Our target is a 2OG-Fe dioxygenase family protein from Streptosporangiaceae, or possibly one domain of it: MYHHTFSSVDKIGKGLLRSFDELTPNTGFKDDDIVRYVGLGTGHAKGTAVTWNDDGDSPYDRLGPAVRDFVAEQLADDTVRAKVPGEEFRLTVFQVRNYADDKQIARPSQGFHQGGGDHVLVTVVAEEDVNGAVHMLALAEDESALVFERRLGVGETLLLDDRTLTHHCTPFTPKAGGRAQRDLIIVSLARTDAEARG

Our starting design is an 89-residue minibinder: MKKPLYAHVFLTDGRIFRVELTDDMAAKAVETKRLYDEADDEEDEEEADELFEELVDEIYEIVKEAEDKDALLYFYGPGFQFARKVKKR

This is the structural model for those sequences.
């Protein structure tokens, strides 16, 4: 099985929730001129210990301590430890707020894609008034071969094998009108100890 | 080999439906997107609106639950994506 879900609710505190309010607007995250709020961190993990790369330039905000703590807790999760092979990883973490209103449909992704790592964790940290935003997984060689197609609940993490699967999240609009908002943390892991062996 | 297009119907009550488009519906979805993409302003969208309403009528014959609810319709397949809100009827 190339994907799993688990609860991350116990890892989501007030500090993590508030950290999304600190992000600044960005139009360059996707090639569509849509404004999103994006933080980015890169680093190296050994087990659950992460060494973050703080020296690089980035067009995105840096990840704050609440997000970094959350990532370490995700790496320590029993499901992650059981399902993600390897002891050392290069990691890329995005903190993303998407929104929709009466004028704008939110577009979390632009279609099925693979992120270039080995495994991806997608967590819905918070959600307000969302209609849509279905997560879809298909075999990488055949996008019509769906293996997952549903919304994730608030606090739910989807773990997927990004070498075997391609992934997408559908657009969304407000359910009741006004503003809809969806806060995600996306962790991409690329195994580095396997590359040292090959 | 010809690959199908699909539509998700996201109702504001939380129900979600997925429809595999017939060849006729798929052709309408592609043409509707083309017409909206080529329109210079909202006044130029009348032809696209008419064709889209025909497409919605066909989808709602399959998903009758949508007839009196606001929805987001999301059309997708290889090389194709198109999303549009539909007000309740």
């Amino acid at each position: 099985m190339y994907h799993h879900t688990f609860s991350s609710v116990d890892k989501i505190g007030k500090g993590l929730l508030r950290s999304f309010d600190e992000l600044t607007p960005n139009t360059g995250f996707k090639d569509d001129d849509i404004v999103r709020y994006v933080g980015l961190g890169t680093g190296h993990a050994k087990g659950t210990a992460v060494t973050w790369n703080d020296d690089g330039d980035s067009p995105y905000d840096r990840l704050g301590p609440a997000v970094r703590d959350f990532v370490a807790e995700q790496l320590a999760d029993d499901t992650v430890r059981a399902k993600v092979p390897g002891e050392e990883f290069r990691l890329t973490v995005f903190q993303v707020r998407n929104y929709a209103d009466d004028k704008q449909i939110a577009r979390p992704s632009q279609g099925f894609h693979q992120g270039g790592g080995d495994h991806v964790l997608v967590t819905v940290v918070a959600e307000e008034d969302v209609n849509g935003a279905v997560h879809m997984l298909a075999l990488a060689e055949d996008e019509s071969a769906l293996v997952f197609e549903r919304r994730l609940g608030v606090g739910e993490t989807l773990l997927l094998d990004d070498r075997t699967l391609t992934h997408h999240c559908t657009p969304f609009t407000p359910k009741a009108g006004g503003r809809a908002q969806r806060d995600l943390i996306i962790v991409s892991l690329a195994r580095t100890d396997a590359e040292a062996r090959g | 080999m010809k690959k199908p297009l699909y539509a998700h119907v996201f109702l504001t009550d939380g129900r979600i439906f997925r429809v595999e488009l017939t060849d006729d519906m798929a052709a309408k979805a592609v043409e509707t997107k083309r017409l909206y993409d080529e329109a210079d302003d909202e006044e130029d969208e009348e032809e696209a609106d008419e064709l889209f309403e025909e497409l919605v009528d066909e989808i709602y014959e399959i998903v009758k639950e949508a007839e009196d609810k606001d929805a987001l319709l999301y059309f997708y397949g290889p090389g194709f994506q198109f999303a549009r809100k539909v007000k309740k009827r």

Every structure and outcome here is a computational prediction, and none comes from an assay.

The site is a patch of strands and loops, which the binder meets with four strands of its own. In the starting model, the binder's His8 and Arg18 engage the target's Glu149, while Phe10, Leu72 and Tyr74 cover a surface running from Gly132 and Val134 to Thr170, Pro171, Phe172 and Thr173. Throughout, residues numbered above 100 belong to the target and the rest to the binder. We compare each variant with the parent sequence, the best design up to that point.

## Variant 1: positions 18, 72 and 74

We change arginine 18 to lysine, leucine 72 to alanine and tyrosine 74 to histidine. The variant is predicted to bind far worse, and no reliable complex emerges. In the parent, Arg18 forms a salt bridge with Glu149, Leu72 rests against Phe172 and Thr173, and Tyr74 hydrogen-bonds to His168 while covering Thr170 and Pro171. Each replacement is smaller and may fall short of its partners, but we cannot tell which matters most.

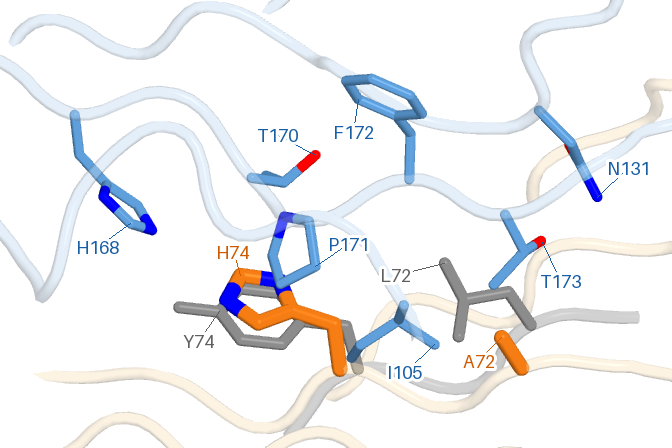
Tyrosine 74 to histidine and leucine 72 to alanine near His168, Pro171 and Phe172, with old side chains gray, new ones orange and target residues blue. Only one of the repeated predictions is pictured each time, with dashes for its possible hydrogen bonds; some don't hold up in repeat predictions, and the text doesn't count them.

## Variant 2: positions 76 and 83

With tyrosine 76 to methionine and alanine 83 to aspartate, the modelled interface improves. On the third strand, flexible Met76 keeps the tyrosine's contact with Met136 and also reaches Phe112. On the fourth, Asp83 still touches Pro171, adds Ile105 and pairs its negative charge with Arg107. Nearby, Gln81 gains a hydrogen bond to His168. Either substitution could be responsible, and both enter the parent sequence.

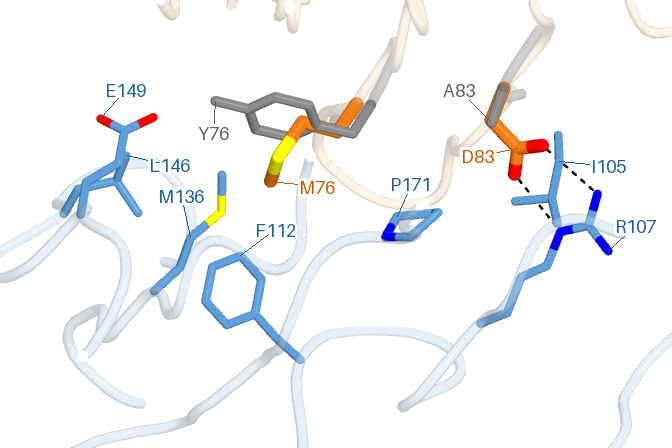
Alanine 83 to aspartate and tyrosine 76 to methionine, with the target's Ile105, Arg107, Phe112 and Met136.

## Variant 3: positions 83 and 85

Next come aspartate 83 to alanine and lysine 85 to arginine, which leave predicted binding about the same. Ala83 gives up the Arg107 salt bridge and the Ile105 contact. On the same strand, Lys85 hydrogen-bonded to the backbone of Asp102, whereas Arg85 bonds to that of Asp101 and lies against Asp102. The arginine may offset the lost bridge, or neither change may matter much. The parent stays.

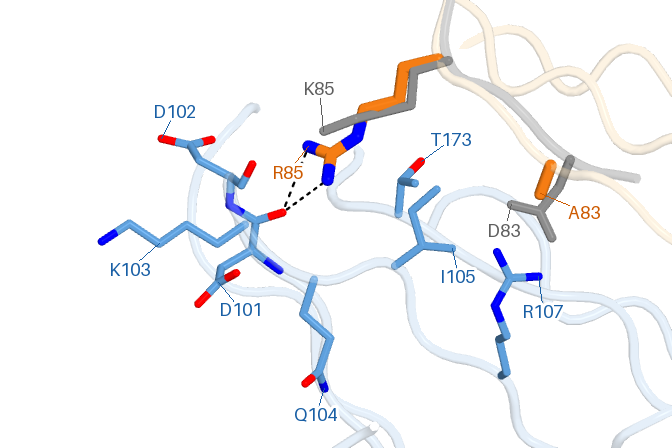
Lysine 85 to arginine and aspartate 83 to alanine, beside Asp101, Asp102, Ile105 and Arg107 of the target.

## Variant 4: positions 8 and 83

Changing histidine 8 to lysine and aspartate 83 to arginine is expected to reduce affinity sharply. The binder has no dependable placement, so we reason from the parent. Arg83 would put a positive charge beside Arg107, and Lys8 would remove the ring that sits on Met136 and hydrogen-bonds to Glu149. Either could be costly.

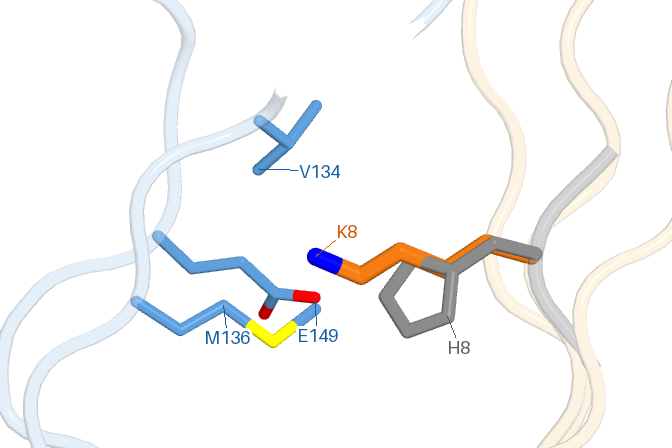
Histidine 8 to lysine, overlaid on the parent's pose near the target's Val134, Met136 and Glu149.

## Variant 5: positions 8, 10 and 74

Here we make histidine 8 to tyrosine, phenylalanine 10 to aspartate and tyrosine 74 to glutamate. The modelled interface deteriorates severely, leaving no credible arrangement. Phe10 covered Gly132, Val134 and Thr170, and Tyr74 shared that threonine. Burying acids on this uncharged surface probably costs them their water with little in return. The larger ring at position 8 may also fit poorly by Glu149.

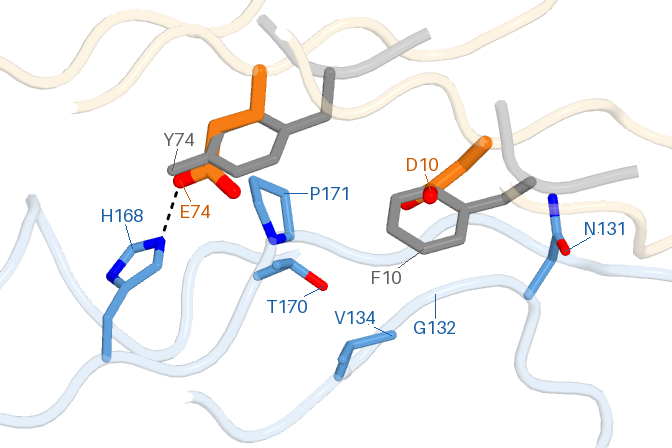
Phenylalanine 10 to aspartate and tyrosine 74 to glutamate, facing Val134, His168, Thr170 and Pro171.

## Variant 6: positions 72 and 85

Leucine 72 to aspartate, together with lysine 85 to leucine, gives a design predicted to bind much worse. Its position on the target is uncertain. Asp72 would bring charge to the largely nonpolar patch at Pro171 and Phe172, while the leucine side chain cannot donate Lys85's hydrogen bond to Asp102. Both plausibly mismatch their surroundings.

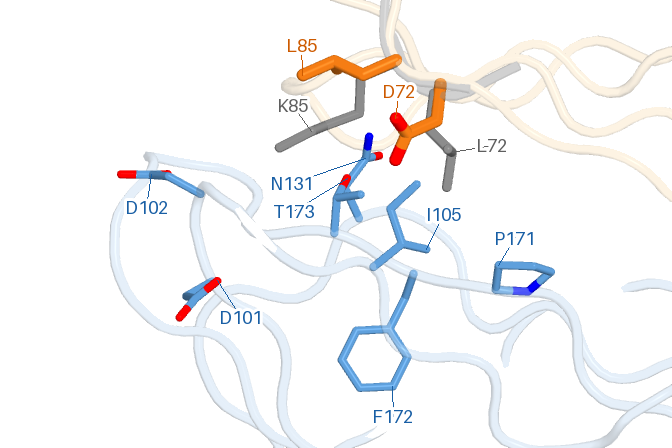
Leucine 72 to aspartate and lysine 85 to leucine, overlaid on the parent's pose with Asp102, Pro171, Phe172 and Thr173.

## Variant 7: position 10

A single substitution on the first strand, phenylalanine 10 to asparagine, is expected to enhance affinity. Asn10 retains the backbone hydrogen bond to Asn131 and the contact with Gly132, but lets go of Val134 and Thr170. Meanwhile, His8 settles against Val134 and Glu149, and Tyr6 reaches Met136. Perhaps removing the bulky ring lets the whole strand sit more snugly, so a side chain can help while touching less. We carry Asn10 forward.

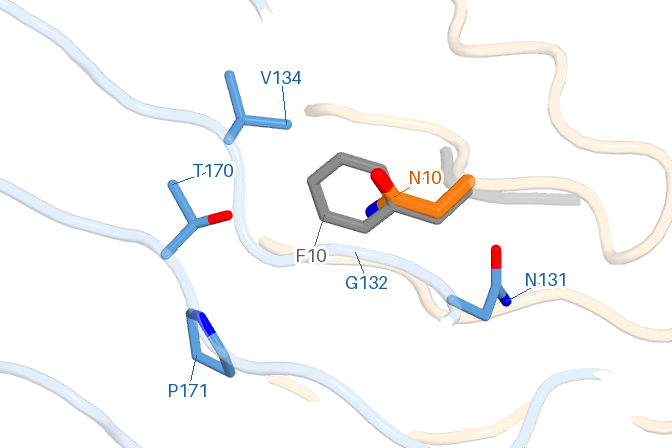
Phenylalanine 10 to asparagine, alongside the target's Asn131, Gly132, Val134 and Thr170.

## Variant 8: positions 11 and 12

After leucine 11 to serine and threonine 12 to asparagine, the modelled interface deteriorates drastically, and no trustworthy complex forms. Leu11 only grazed Asn131, and Thr12, in the following loop, leaned on Lys175. Such light contacts hardly explain the loss; these residues may instead help shape the binder's own turn.

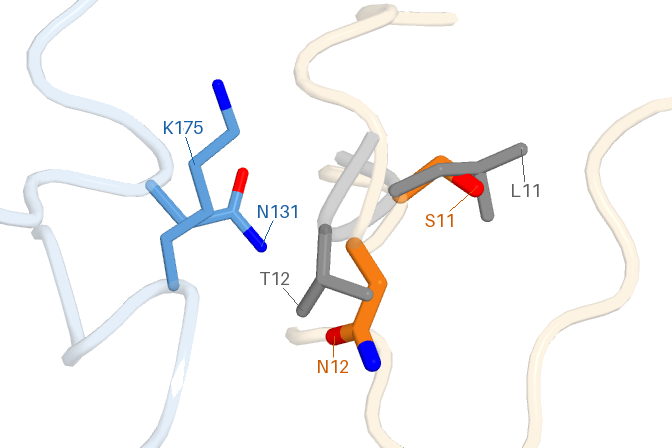
Threonine 12 to asparagine and leucine 11 to serine, near Asn131 and Lys175 of the target.

## Variant 9: positions 12, 83 and 85

Now we combine threonine 12 to serine, aspartate 83 to alanine and lysine 85 to arginine. This variant is predicted to bind far worse. Lacking threonine's methyl group, Ser12 merely brushes Lys175 and Asn131. Ala83 again loses Arg107, and Arg85 bonds to the Asp101 backbone. A new salt bridge from Lys3 to Asp142 does not make up the difference. The substitutions at 83 and 85 were neutral together in variant 3, which casts suspicion on Ser12, although the parent has since acquired Asn10.

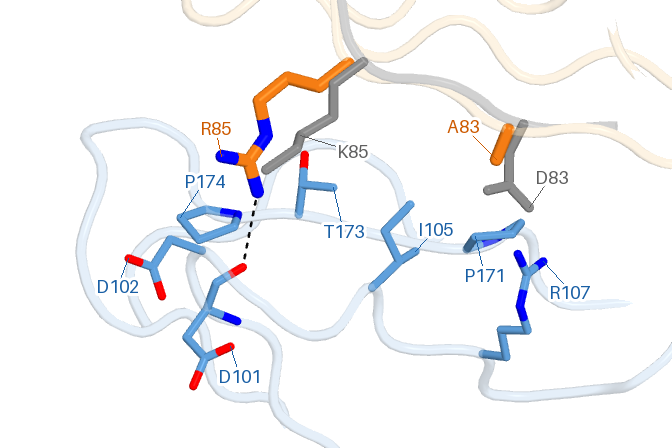
Lysine 85 to arginine and aspartate 83 to alanine, shown with Asp101, Arg107, Pro171 and Thr173.

## Variant 10: positions 5 and 74

The pair leucine 5 to alanine and tyrosine 74 to aspartate is expected to reduce affinity greatly. No convincing binding mode remains. Leu5 scarcely met Ser144, so the tyrosine is the likelier cause: a short acid could hardly cover Thr170 and Pro171 and still reach His168.

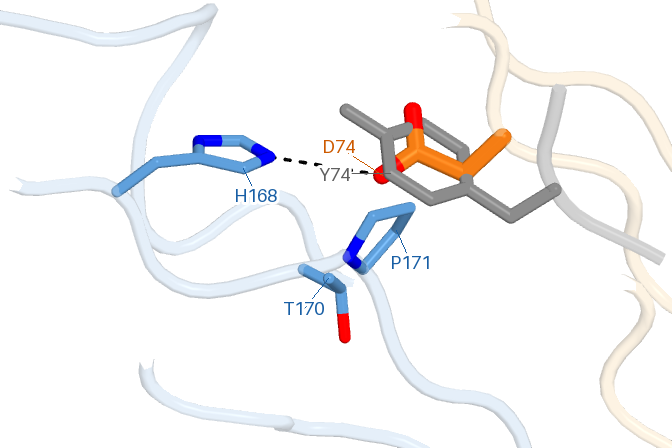
Tyrosine 74 to aspartate, opposite the target's His168, Thr170 and Pro171.

## Variant 11: positions 6 and 64

We change tyrosine 6 to phenylalanine and lysine 64 to proline, and the design is predicted to bind better. Phe6, on the first strand, keeps Met136 and adds Leu146, nonpolar partners that may suit a ring without a hydroxyl. Met76 slips off Met136. Position 64 has no lasting target contact before or after, though proline could stiffen its loop. Both substitutions join the parent sequence.

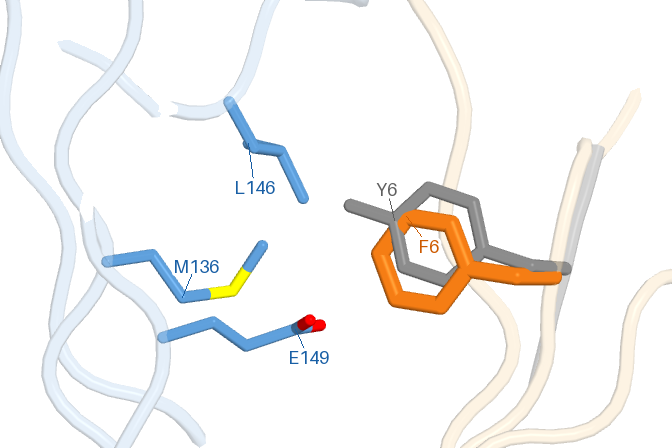
Tyrosine 6 to phenylalanine, with Met136, Leu146 and Glu149 of the target.

## Variant 12: positions 11 and 76

With leucine 11 to tyrosine and methionine 76 to threonine, the modelled interface deteriorates badly, and the binder cannot be placed with confidence. Met76 lay against Phe112 and His168, which a short, branched threonine may not reach. But Leu11, for all its slight contact with Asn131, may matter to the fold, so the cause stays open.

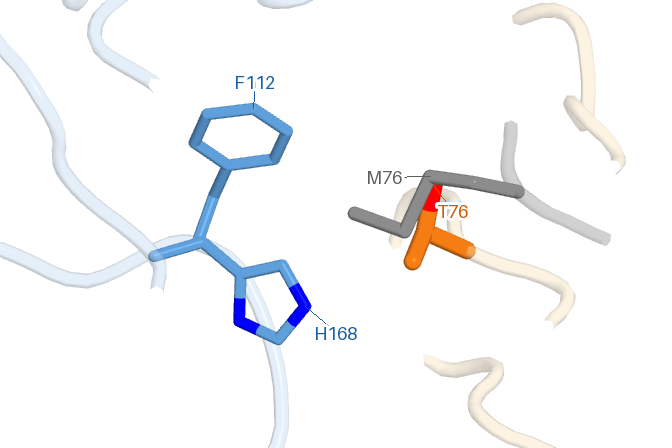
Methionine 76 to threonine, next to the target's Phe112 and His168.

## Variant 13: positions 10, 14 and 81

Asparagine 10 to leucine, glycine 14 to isoleucine and glutamine 81 to serine together are expected to reduce affinity steeply. The complex is left unresolved. Leu10 puts a nonpolar group by Gly132, and Ser81 may be too short for glutamine's hydrogen bonds to His168 and the Gln110 backbone. Gly14 hardly touched Lys175, but isoleucine there could strain the turn into the second strand.

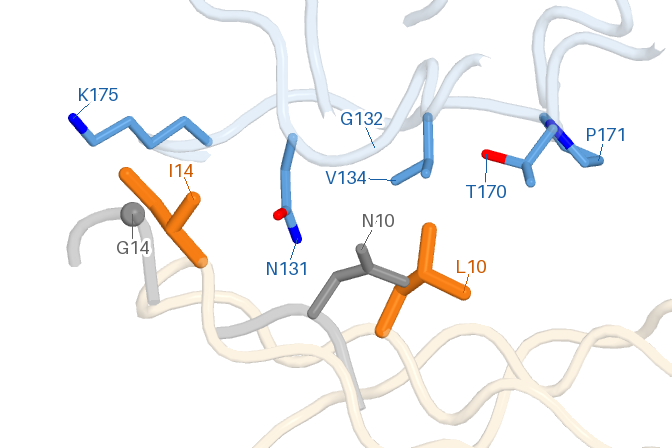
Asparagine 10 to leucine and glycine 14 to isoleucine, near Asn131, Gly132 and Lys175.

## Variant 14: positions 12 and 72

Take threonine 12 to aspartate and leucine 72 to threonine: the result is predicted to bind much worse, with no settled pose. Asp12 might seem a natural partner for Lys175, which threonine simply rested against, but any attraction fails to rescue this pair. Thr72 offers less nonpolar surface to Pro171, Phe172 and Thr173, a likely handicap.

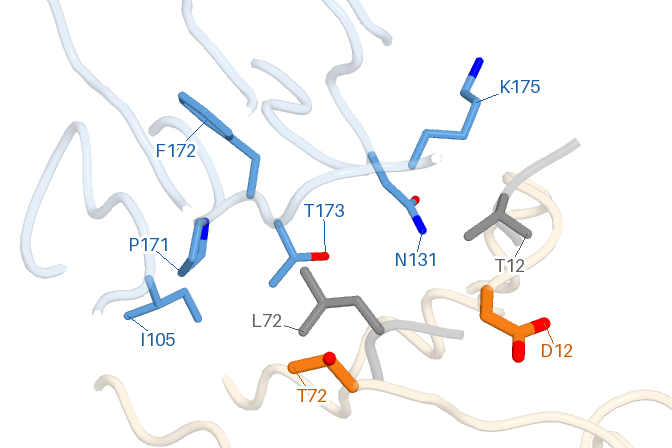
Leucine 72 to threonine and threonine 12 to aspartate, with the target's Pro171, Phe172, Thr173 and Lys175.

## Variant 15: positions 10 and 85

For asparagine 10 to glutamine and lysine 85 to leucine, the modelled interface deteriorates heavily. The longer Gln10 hydrogen-bonds to the Asn131 backbone but leaves Gly132, and Leu11 now makes a backbone bond to Asn131. Thr12 loses Lys175 and His8 no longer packs against Glu149, suggesting a shifted strand. Leu85 touches Ile105 but forfeits both Thr173 and the hydrogen bond to Asp102. Either disturbance could account for the drop.

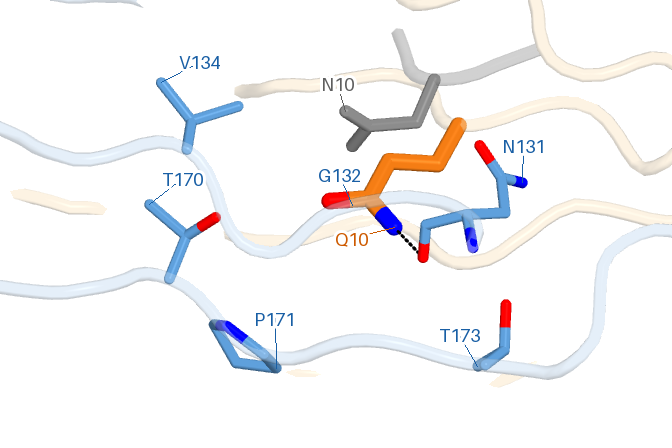
Asparagine 10 to glutamine, beside Asn131, Gly132 and Val134 of the target.

## Variant 16: positions 58, 76 and 85

We make glutamate 58 to aspartate, methionine 76 to asparagine and lysine 85 to arginine, a combination expected to enhance affinity. Arginine's broad, hydrogen-rich tip bonds to the backbones of Asp101, Asp102 and Gln104, and the side chain packs against Asp102, Ile105 and Thr173. This time, unlike in variants 3 and 9, Asp83 is present too.

Asn76 only skims Phe112 and His168, and Gln81 loses its hydrogen bonds. However, Pro78 now meets Glu143 and Ser144, and Gly79 forms a backbone hydrogen bond with Glu143. Methionine's packing evidently can be spared. Position 58, on the second helix, stays away from the target. We cannot divide the credit, and all three substitutions are kept.

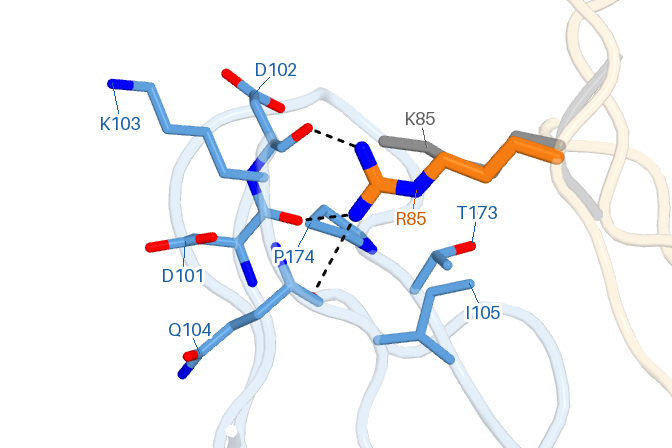
Lysine 85 to arginine, among the target's Asp101, Asp102, Gln104, Ile105 and Thr173.

## Variant 17: positions 74 and 77

With tyrosine 74 to methionine and glycine 77 to isoleucine, the design is predicted to bind far worse and lacks a reliable pose. Methionine is nonpolar, but has neither the flat ring for Pro171 nor the hydroxyl for His168. Gly77 only brushed Glu143, yet a bulky replacement could distort the neighbouring Pro78 and Gly79. The parent stands.

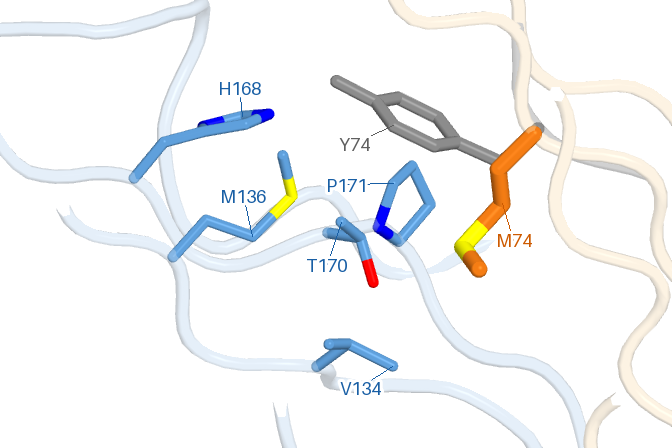
Tyrosine 74 to methionine, overlaid on the parent's pose by His168, Thr170 and Pro171.

## The design and its target

The best design overall is variant 16: MKKPLFAHVNLTDGRIFRVELTDDMAAKAVETKRLYDEADDEEDEEEADELFEELVDDIYEIVPEAEDKDALLYFNGPGFQFDRRVKKR

It carries Phe6, Asn10, Asp58, Pro64, Asn76, Asp83 and Arg85. It is predicted to bind far better than the starting design, with a confidently modelled interface.

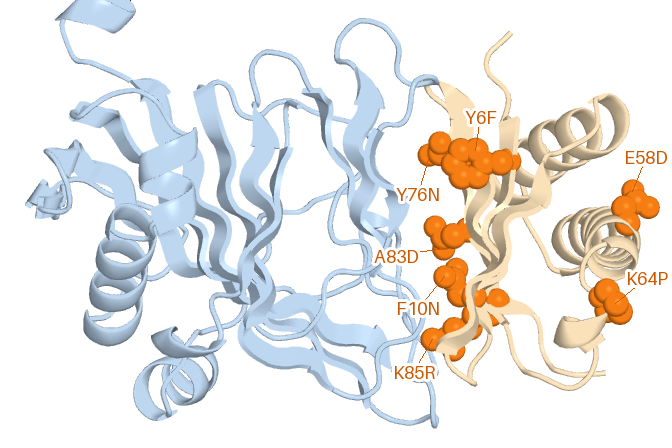
The final complex, with the target pale blue, the binder pale orange and side chains that differ from the start as orange spheres.

So what does this target want? At the centre, the predictions favor Leu72's nonpolar bulk against Pro171 and Phe172, and Tyr74's ring and hydroxyl against Thr170, Pro171 and His168. Every variant replacing either fares much worse, though always with other substitutions present.

Along the first two strands, they favor a nonpolar ring at position 6 for Met136 and Leu146, His8 and Arg18 for Glu149, and Thr12 against Lys175. Position 10 prefers compact, neutral asparagine to phenylalanine, the only gain traced to a single substitution. On the fourth strand, they favor an acid at 83 facing Arg107, together with a long hydrogen-bond donor at 85, such as arginine, for the backbone around Asp102.

The predictions argue against acids at 10, 72 and 74, a positive charge at 83 and leucine at 85. They also suggest caution with Leu11, Gly14 and Gly77, which make little contact with the target but may hold the contacting residues in place.